# Side-chain changes in a minibinder against a Rhodobacterales cupin

The target was a cupin type-2 domain-containing protein from Rhodobacterales.

Target sequence: MILPNESVPAQTGKSSYPDPFNLGEGHFIYRAFGDVGGLTQFGVSLQTLQPGRQSSQMHWHTEEDEFMLMIHGTLTVVENGVETVVGAGDACCWKAGDTTAHTLRNNSDAPATYLVVGTRAADDVCHYPGLDMLATPQGFTHLNGTPYPKKGDDT

Starting binder sequence: SEFEELSKEAEERLKNLPNVDDVELAMEVEDPDGSRAARFLGRDADGDSVLQIRIFRDGKIRVKPLMLV

Modelled complex:
């Protein structure tokens, strides 16, 4: 199946971390090529991170591989607190079970665009070192497994 | 069908999660063997995607935050 560029619309999203782990105001932009193409075994999206934004909390996955390829602009890749600047053609691989916590930060003054591929596993757990938070198949929990309160219950 | 009941459950779960005002079917596929998979998106009041639920071919359901790498 060929996907013409115009057949994959830009969408907006926000991180949904429970308080106090919110990453602040603002959107990220993504184009979900995998969904439009009907792919089910992995996700494929073209993502845009605005100046001054961070893609996620520092994290690693138990069951999902992640791949990132820089297309345009510059990003700072943060791995266990170590910062590395990447540009077009540079790539990252984070295999399932690798406890190297990672995130992307746009420290430049222009939007950055990159391709993300991630495998899909129903039993994956996302870990956030140093935070009392897990992303489980059932949703966000404390480290002890207790769910975070629903919107409006605590705040 | 079992898949239709599973899809209804996933949609209801997503509607009951924090910051979800609306739910959208983003992707659904059926294989030649009759197995099916789907992805639902939860959107907030601004229309931004914030959460997703996947239904896997084996009938497992997973809630996942919508976040970049």
């Amino acid at each position: 199946m060929i996907l013409p560029n115009e057949s994959v619309p830009a969408q907006t999203g926000k991180s949904s971390y429970p308080d106090p782990f919110n990453l602040g105001e603002g959107h990220f932009i993504y184009r979900a090529f995998g969904d439009v193409g009907g792919l089910t075994q992995f996700g494929v999206s073209l993502q845009t991170l605005q100046p001054g934004r961070q893609s996620s909390q520092m994290h690693w996955h138990t069951e999902e591989d992640e791949f990132m390829l820089m297309i345009h602009g510059t990003l700072t890749v943060v791995e266990n607190g170590v910062e590395t600047v990447v540009g077009a053609g540079d790539a990252c691989c984070w295999k399932a079970g690798d406890t190297t916590a990672h995130t992307l930060r746009n420290n430049s003054d222009a939007p950055a665009t990159y391709l993300v591929v991630g495998t899909r596993a129903a039993d994956d757990v996302c870990h956030y070192p140093g935070l009392d938070m897990l992303a489980t198949p059932q949703g966000f929990t404390h480290l002890n497994g207790t769910p975070y309160p629903k919107k409006g219950d605590d705040t | 069908s079992e898949f239709e009941e599973l899809s209804k459950e996933a949609e209801e779960r997503l509607k009951n999660l924090p910051n979800v005002d609306d739910v959208e079917l983003a992707m659904e596929v059926e294989d030649p063997d009759g197995s099916r998979a789907a992805r639902f998106l939860g959107r907030d009041a601004d229309g931004d995607s914030v959460l997703q639920i996947r239904i896997f071919r084996d009938g497992k359901i997973r809630v996942k935050p919508l976040m970049l790498v």

All structures and binding outcomes described here were predicted by computation, and none was measured.

## The binder's strands and neighbouring loops

E24D, in the binder's first strand, left predicted affinity essentially unchanged. Glu24 had only grazed target Gln11, and the shorter Asp24 made no lasting contact, so little appeared to be at stake. The starting design remained the running best.

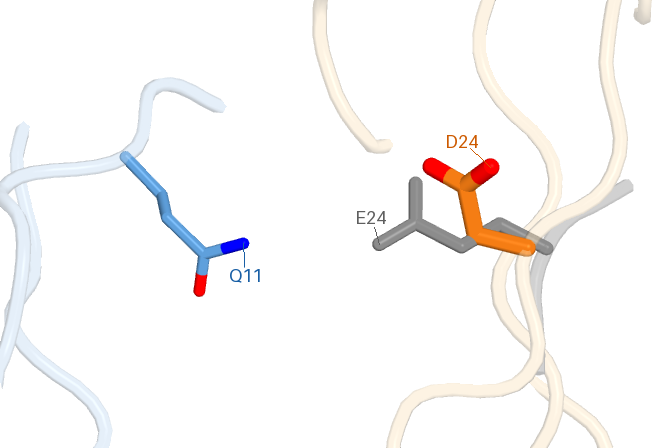
E24D near target Gln11, with the old side chain in gray, the new one in orange and the target in blue. Dashes in these pictures mark polar contacts in a single prediction; only those that persist from model to model count as bonds in the text.

With L51F+R62E, in the third and fourth strands, predicted affinity fell sharply. Leu51 had rested against target Ser16, and Arg62 had formed salt bridges with target Glu64 and Asp124. The variant could not be placed reliably. Repulsion between Glu62 and those acids was a plausible cause, although Phe51 may have contributed.

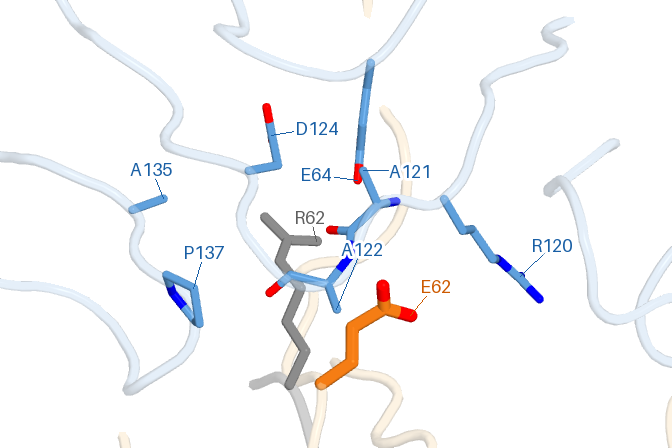
R62E with nearby target residues, including Glu64, Asp124 and Pro137.

R39V+R54Y, in the second and third strands, came out far behind in the prediction. It removed both the Arg39 salt bridge to target Asp35 and the like-charge pairing of Arg54 with target Arg120. No dependable complex emerged, suggesting that any relief of repulsion was outweighed.

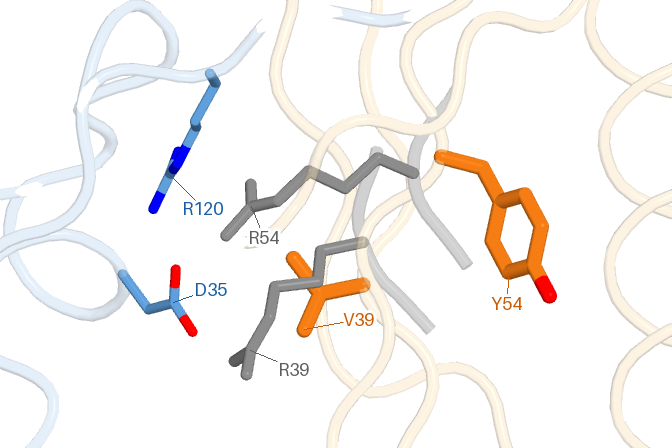
R39V+R54Y laid onto the earlier pose, beside target Asp35 and Arg120.

D46N+P65V was predicted to be severely damaging. Asp46, in a loop, had paired with target Lys14, and Pro65, in the fourth strand, had lain against target Phe140. The variant's binding mode was unresolved, and either change could have been responsible.

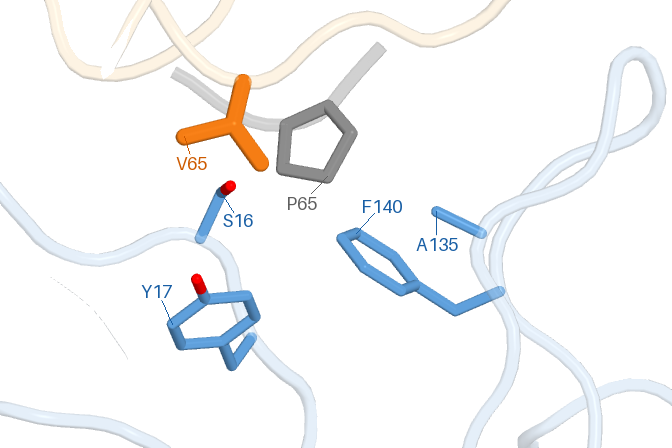
P65V near target Ser16, Tyr17, Ala135 and Phe140.

The modelled interaction got weaker with F56E+L68Q. In the third strand, Phe56 had covered target Arg120, Ala121 and Ala122, whereas Glu56 only skimmed the surface. In the C-terminal tail, Gln68 exchanged leucine's packing against target Phe28, Gln47 and Ser55 for a backbone hydrogen bond to target His59. Lost nonpolar contact probably outweighed new packing by binder Ala37 and Met67.

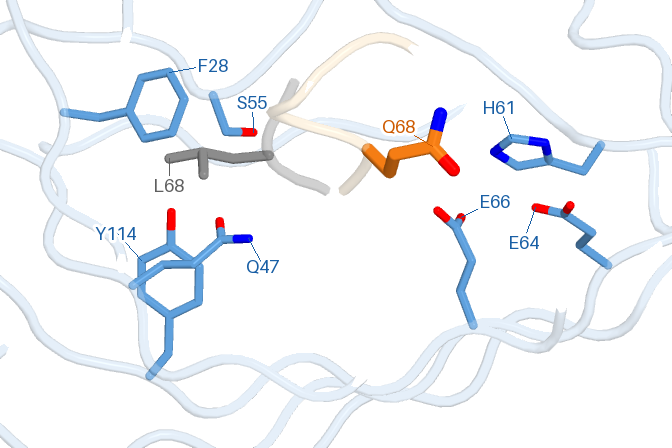
L68Q among target residues including Phe28, Gln47 and Ser55.

P18S+F56H was expected to hurt greatly. Loop residue Pro18 had touched target Lys150 and Lys151, and the variant had no trustworthy placement. A more flexible loop, a more polar ring at position 56, or both could have explained the loss.

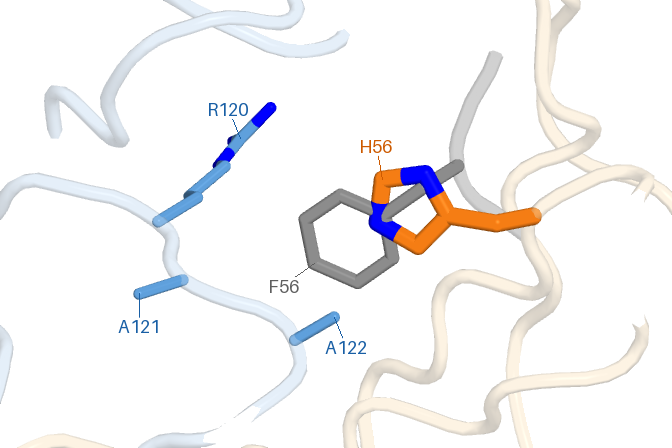
F56H laid onto the earlier pose, beside target Arg120, Ala121 and Ala122.

Predicted affinity fell steeply with N19P+R39Q. Loop residue Asn19 had contacted target Lys151, and neutral Gln39 could not reproduce the salt bridge to target Asp35. Without a reliable complex, the lost charge could not be distinguished from proline's restriction of the backbone.

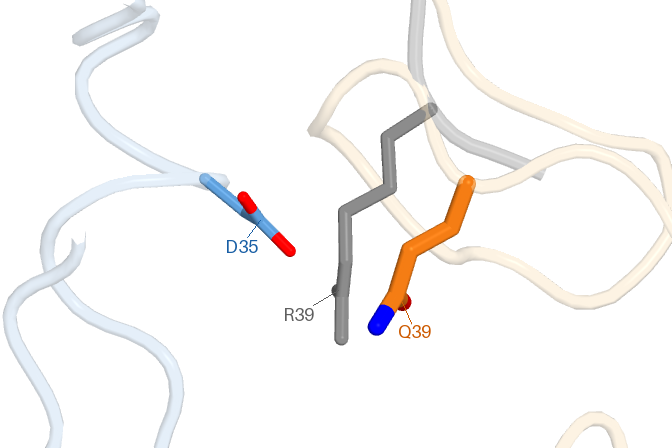
R39Q laid onto the earlier pose, beside target Asp35.

P65V alone came out far behind the starting design in the prediction. No convincing bound arrangement remained, so this change was sufficient to explain the earlier D46N+P65V result. Valine is also nonpolar, which suggested that proline's ring shape against target Phe140, or its hold on the backbone, mattered.

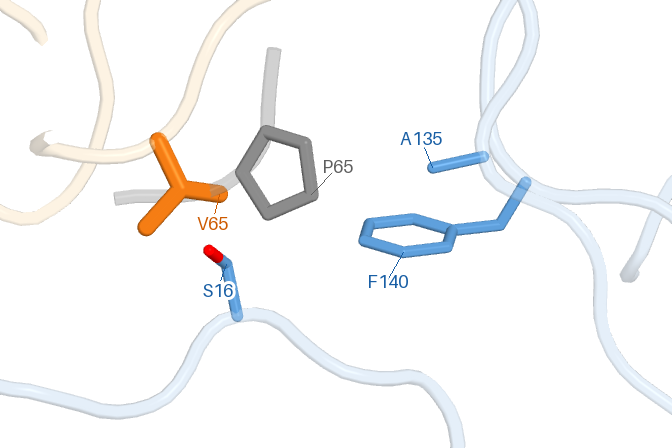
P65V near target Ser16, Ala135 and Phe140.

## The sheet edge and the contacts around target Asp35 and Lys14

With V63L+M67F, in the fourth strand and tail, predicted affinity rose. Met67 had touched target Tyr17, whereas Phe67 lay against target Val116, Val117 and Gly118 and hydrogen-bonded through its backbone to target Gln47. Leu63 retained valine's contact with target Gly139, and binder Arg13 gained hydrogen bonds to the target backbone at Pro137 and Gln138. Larger nonpolar side chains may have fitted better, but neither change was isolated. This variant became the running best.

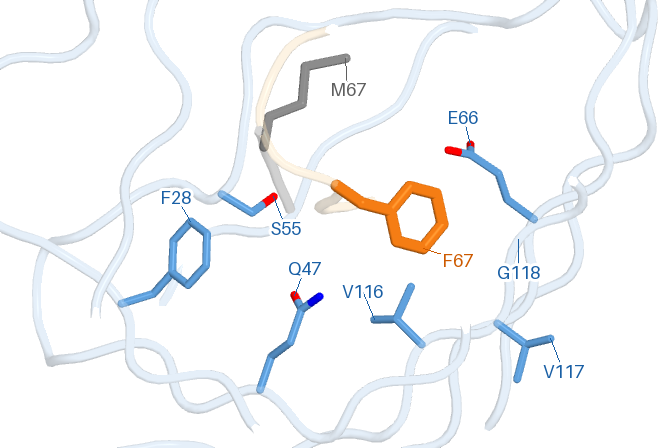
M67F among target residues including Gln47, Val116, Val117 and Gly118.

On that background, R39V made the modelled interaction much weaker. Arg39 had both leaned on target Asp35 and paired with its charge, and without it the binder found no well-defined position. The single change suggested a need for a long, positive side chain here.

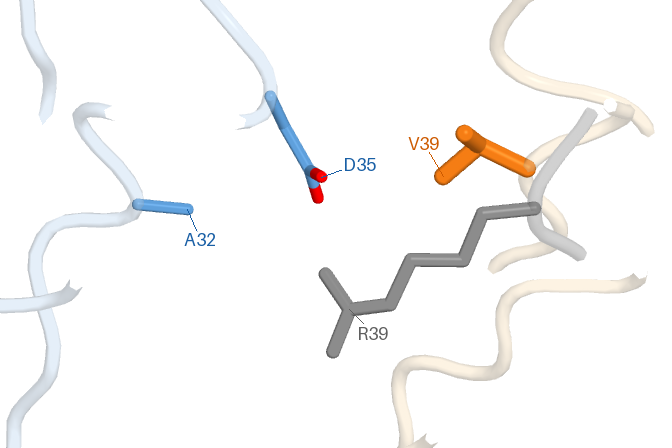
R39V laid onto the earlier pose, beside target Ala32 and Asp35.

G47N+D48E, in the third strand, was predicted to be tolerated, with no gain, and was not retained. Position 47 made little contact in either form. Glu48 hydrogen-bonded to target His27 instead of Thr12, and the salt bridges from binder positions 46 and 48 to target Lys14 disappeared, suggesting that they were dispensable here.

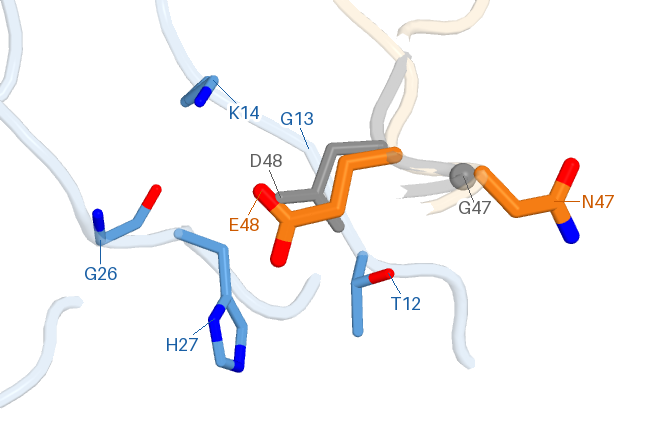
G47N+D48E near target residues including Thr12, Lys14 and His27.

M27W+L51Y, in the first and third strands, came out behind in the prediction. Both residues kept their neighbours and added hydrogen bonds, Trp27 to target Asp35 and Tyr51 to the backbone of target Ser16. However, binder Val29 lost contact with target Gly38, and binder Val50 with target Ser16. The bulky rings may have displaced these adjacent contacts.

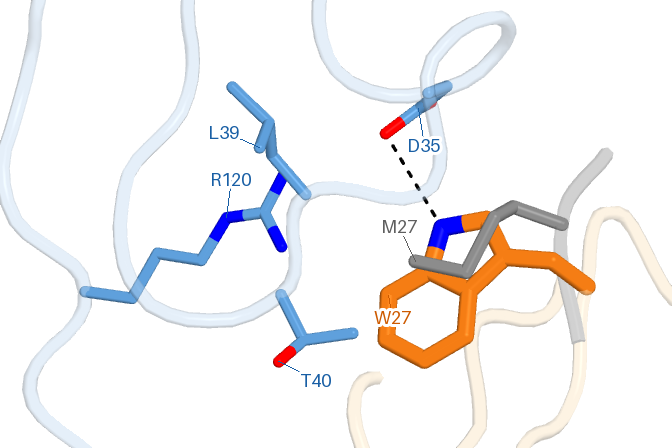
M27W near target Asp35, Leu39, Thr40 and Arg120.

## The binder's helix and the loop after it

R13N+R43G was predicted to be highly damaging. From the helix, Arg13 had reached the target backbone at Pro137 and Gln138, while second-strand Arg43 had only brushed target Gln11 and Thr12. The complex became uncertain, perhaps because asparagine was too short or because glycine destabilized the strand.

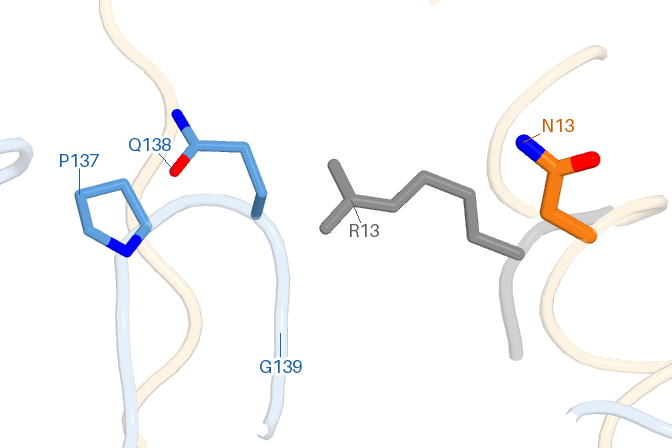
R13N laid onto the earlier pose, beside target Pro137, Gln138 and Gly139.

L17F+M27K lowered predicted affinity substantially. Loop position 17 stayed at the fringe of target Lys151, but Lys27 gave up methionine's packing against target Asp35 without forming a salt bridge. Binder Arg13, Val29 and Asp48 also lost contacts. A nearby opposite charge thus did not ensure pairing, though Phe17 may have shared responsibility for the decline.

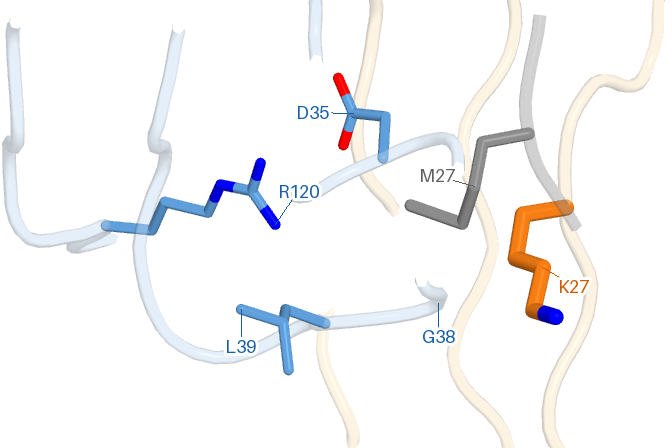
M27K near target Asp35, Gly38, Leu39 and Arg120.

## The binder's tail and the surface around target Arg120

F67H was predicted to be advantageous and became the running best. His67 left the target Val116–Gly118 stretch used by phenylalanine, hydrogen-bonded to target Tyr17 and settled against target Phe28 and Ser56. A side chain able to form hydrogen bonds probably suited this partly polar region better.

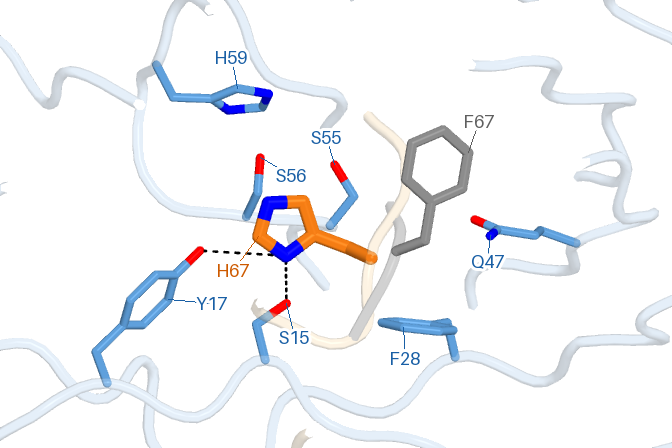
F67H among target residues including Tyr17, Phe28, Ser56 and His59.

The modelled interaction got stronger with L51M+R54E, and both third-strand changes were carried forward. Met51 touched target Phe140 as leucine had. Arg54 had paired with target Asp35 but sat close to target Arg120, whereas Glu54 formed a salt bridge with that arginine. Turning repulsion into attraction was the likelier explanation, although R54E was not tested alone.

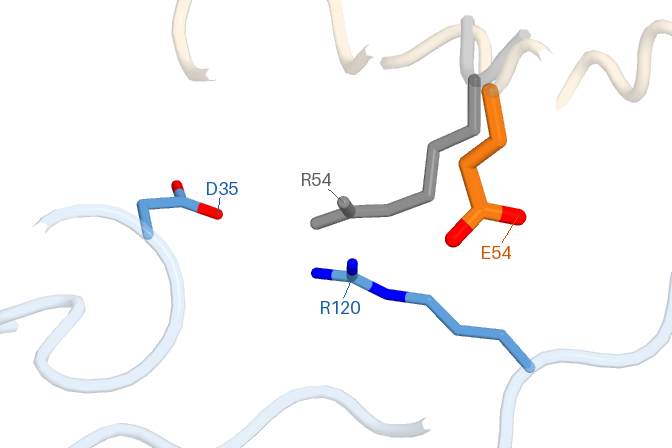
R54E beside target Asp35 and Arg120.

M27Y+H67R came out about level in the prediction and was not adopted. Tyr27 hydrogen-bonded to target Thr40 and Arg120. Arg67 traded histidine's hydrogen bonds with target Tyr17 and Tyr128 for salt bridges to target Glu64 and Glu66. Lost packing at binder Val29, Ala37 and Val50 may have offset the new polar contacts.

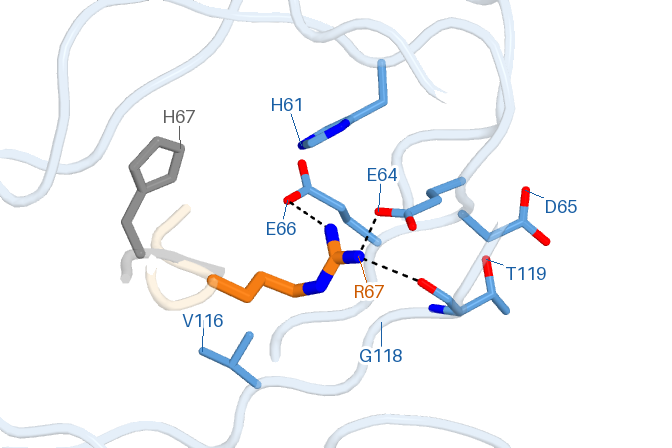
H67R among target residues including Glu64, Glu66, Val116 and Thr119.

Predicted affinity held steady with K15R+L68R, leaving the running best in place. Helix position 15 bonded to target Lys151 through its backbone with either side chain. Arg68 kept leucine's contact with target Val116 and added a salt bridge to target Glu64, possibly cancelled by its closeness to target Arg120.

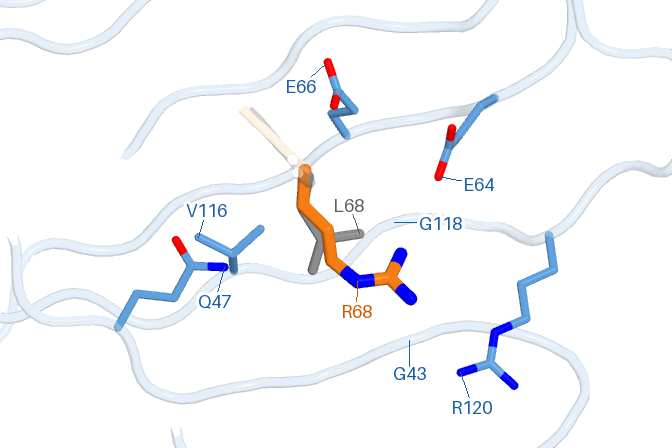
L68R among target residues including Glu64, Val116 and Arg120.

R39Y+E54Q was expected to hurt severely. It removed the charges that had paired with target Asp35 and Arg120, and no credible complex was obtained. This matched every other replacement of Arg39, so the contribution of Gln54 remained unknown.

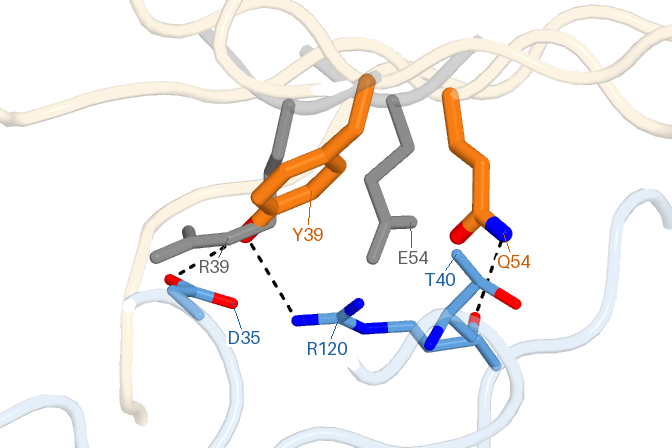
R39Y+E54Q near target Asp35, Thr40 and Arg120.

## The interface as a whole

The best design carried L51M+R54E+V63L+M67H and came out far ahead of the start in the prediction, with a confidently modelled interface.

Final binder sequence: SEFEELSKEAEERLKNLPNVDDVELAMEVEDPDGSRAARFLGRDADGDSVMQIEIFRDGKIRLKPLHLV

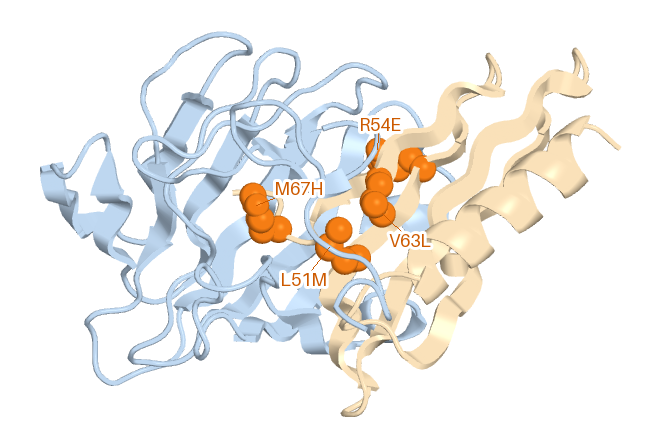
The final complex, with the target in pale blue, the binder in pale orange and side chains differing from the start as orange spheres.

The predictions favored a binder that matched the target's charges: Arg39 opposite target Asp35, Glu54 opposite target Arg120, and Arg62 opposite target Glu64 and Asp124. They also favored Pro65 against target Phe140 and a hydrogen-bonding residue such as histidine at position 67. Single changes supported the choices at positions 39, 65 and 67, while evidence for the others came from paired changes.

Around these positions, the favored design kept Phe56 over target Arg120–Ala122, flexible nonpolar side chains at 27 and 51, and Arg13 reaching the target backbone. Binder Ser49 and Leu63 supplied backbone hydrogen bonds, and Val69 rested against target Trp94, Leu104 and Val116. Binder positions 15, 24, 47 and 48 tolerated the changes tried, and position 68 accepted arginine.

The predictions disfavored replacing Arg39 or Pro65. With less certainty, they also argued against reversing the charge at 62, making 56 polar, shortening Arg13, or placing bulky rings at 27 and 51 together.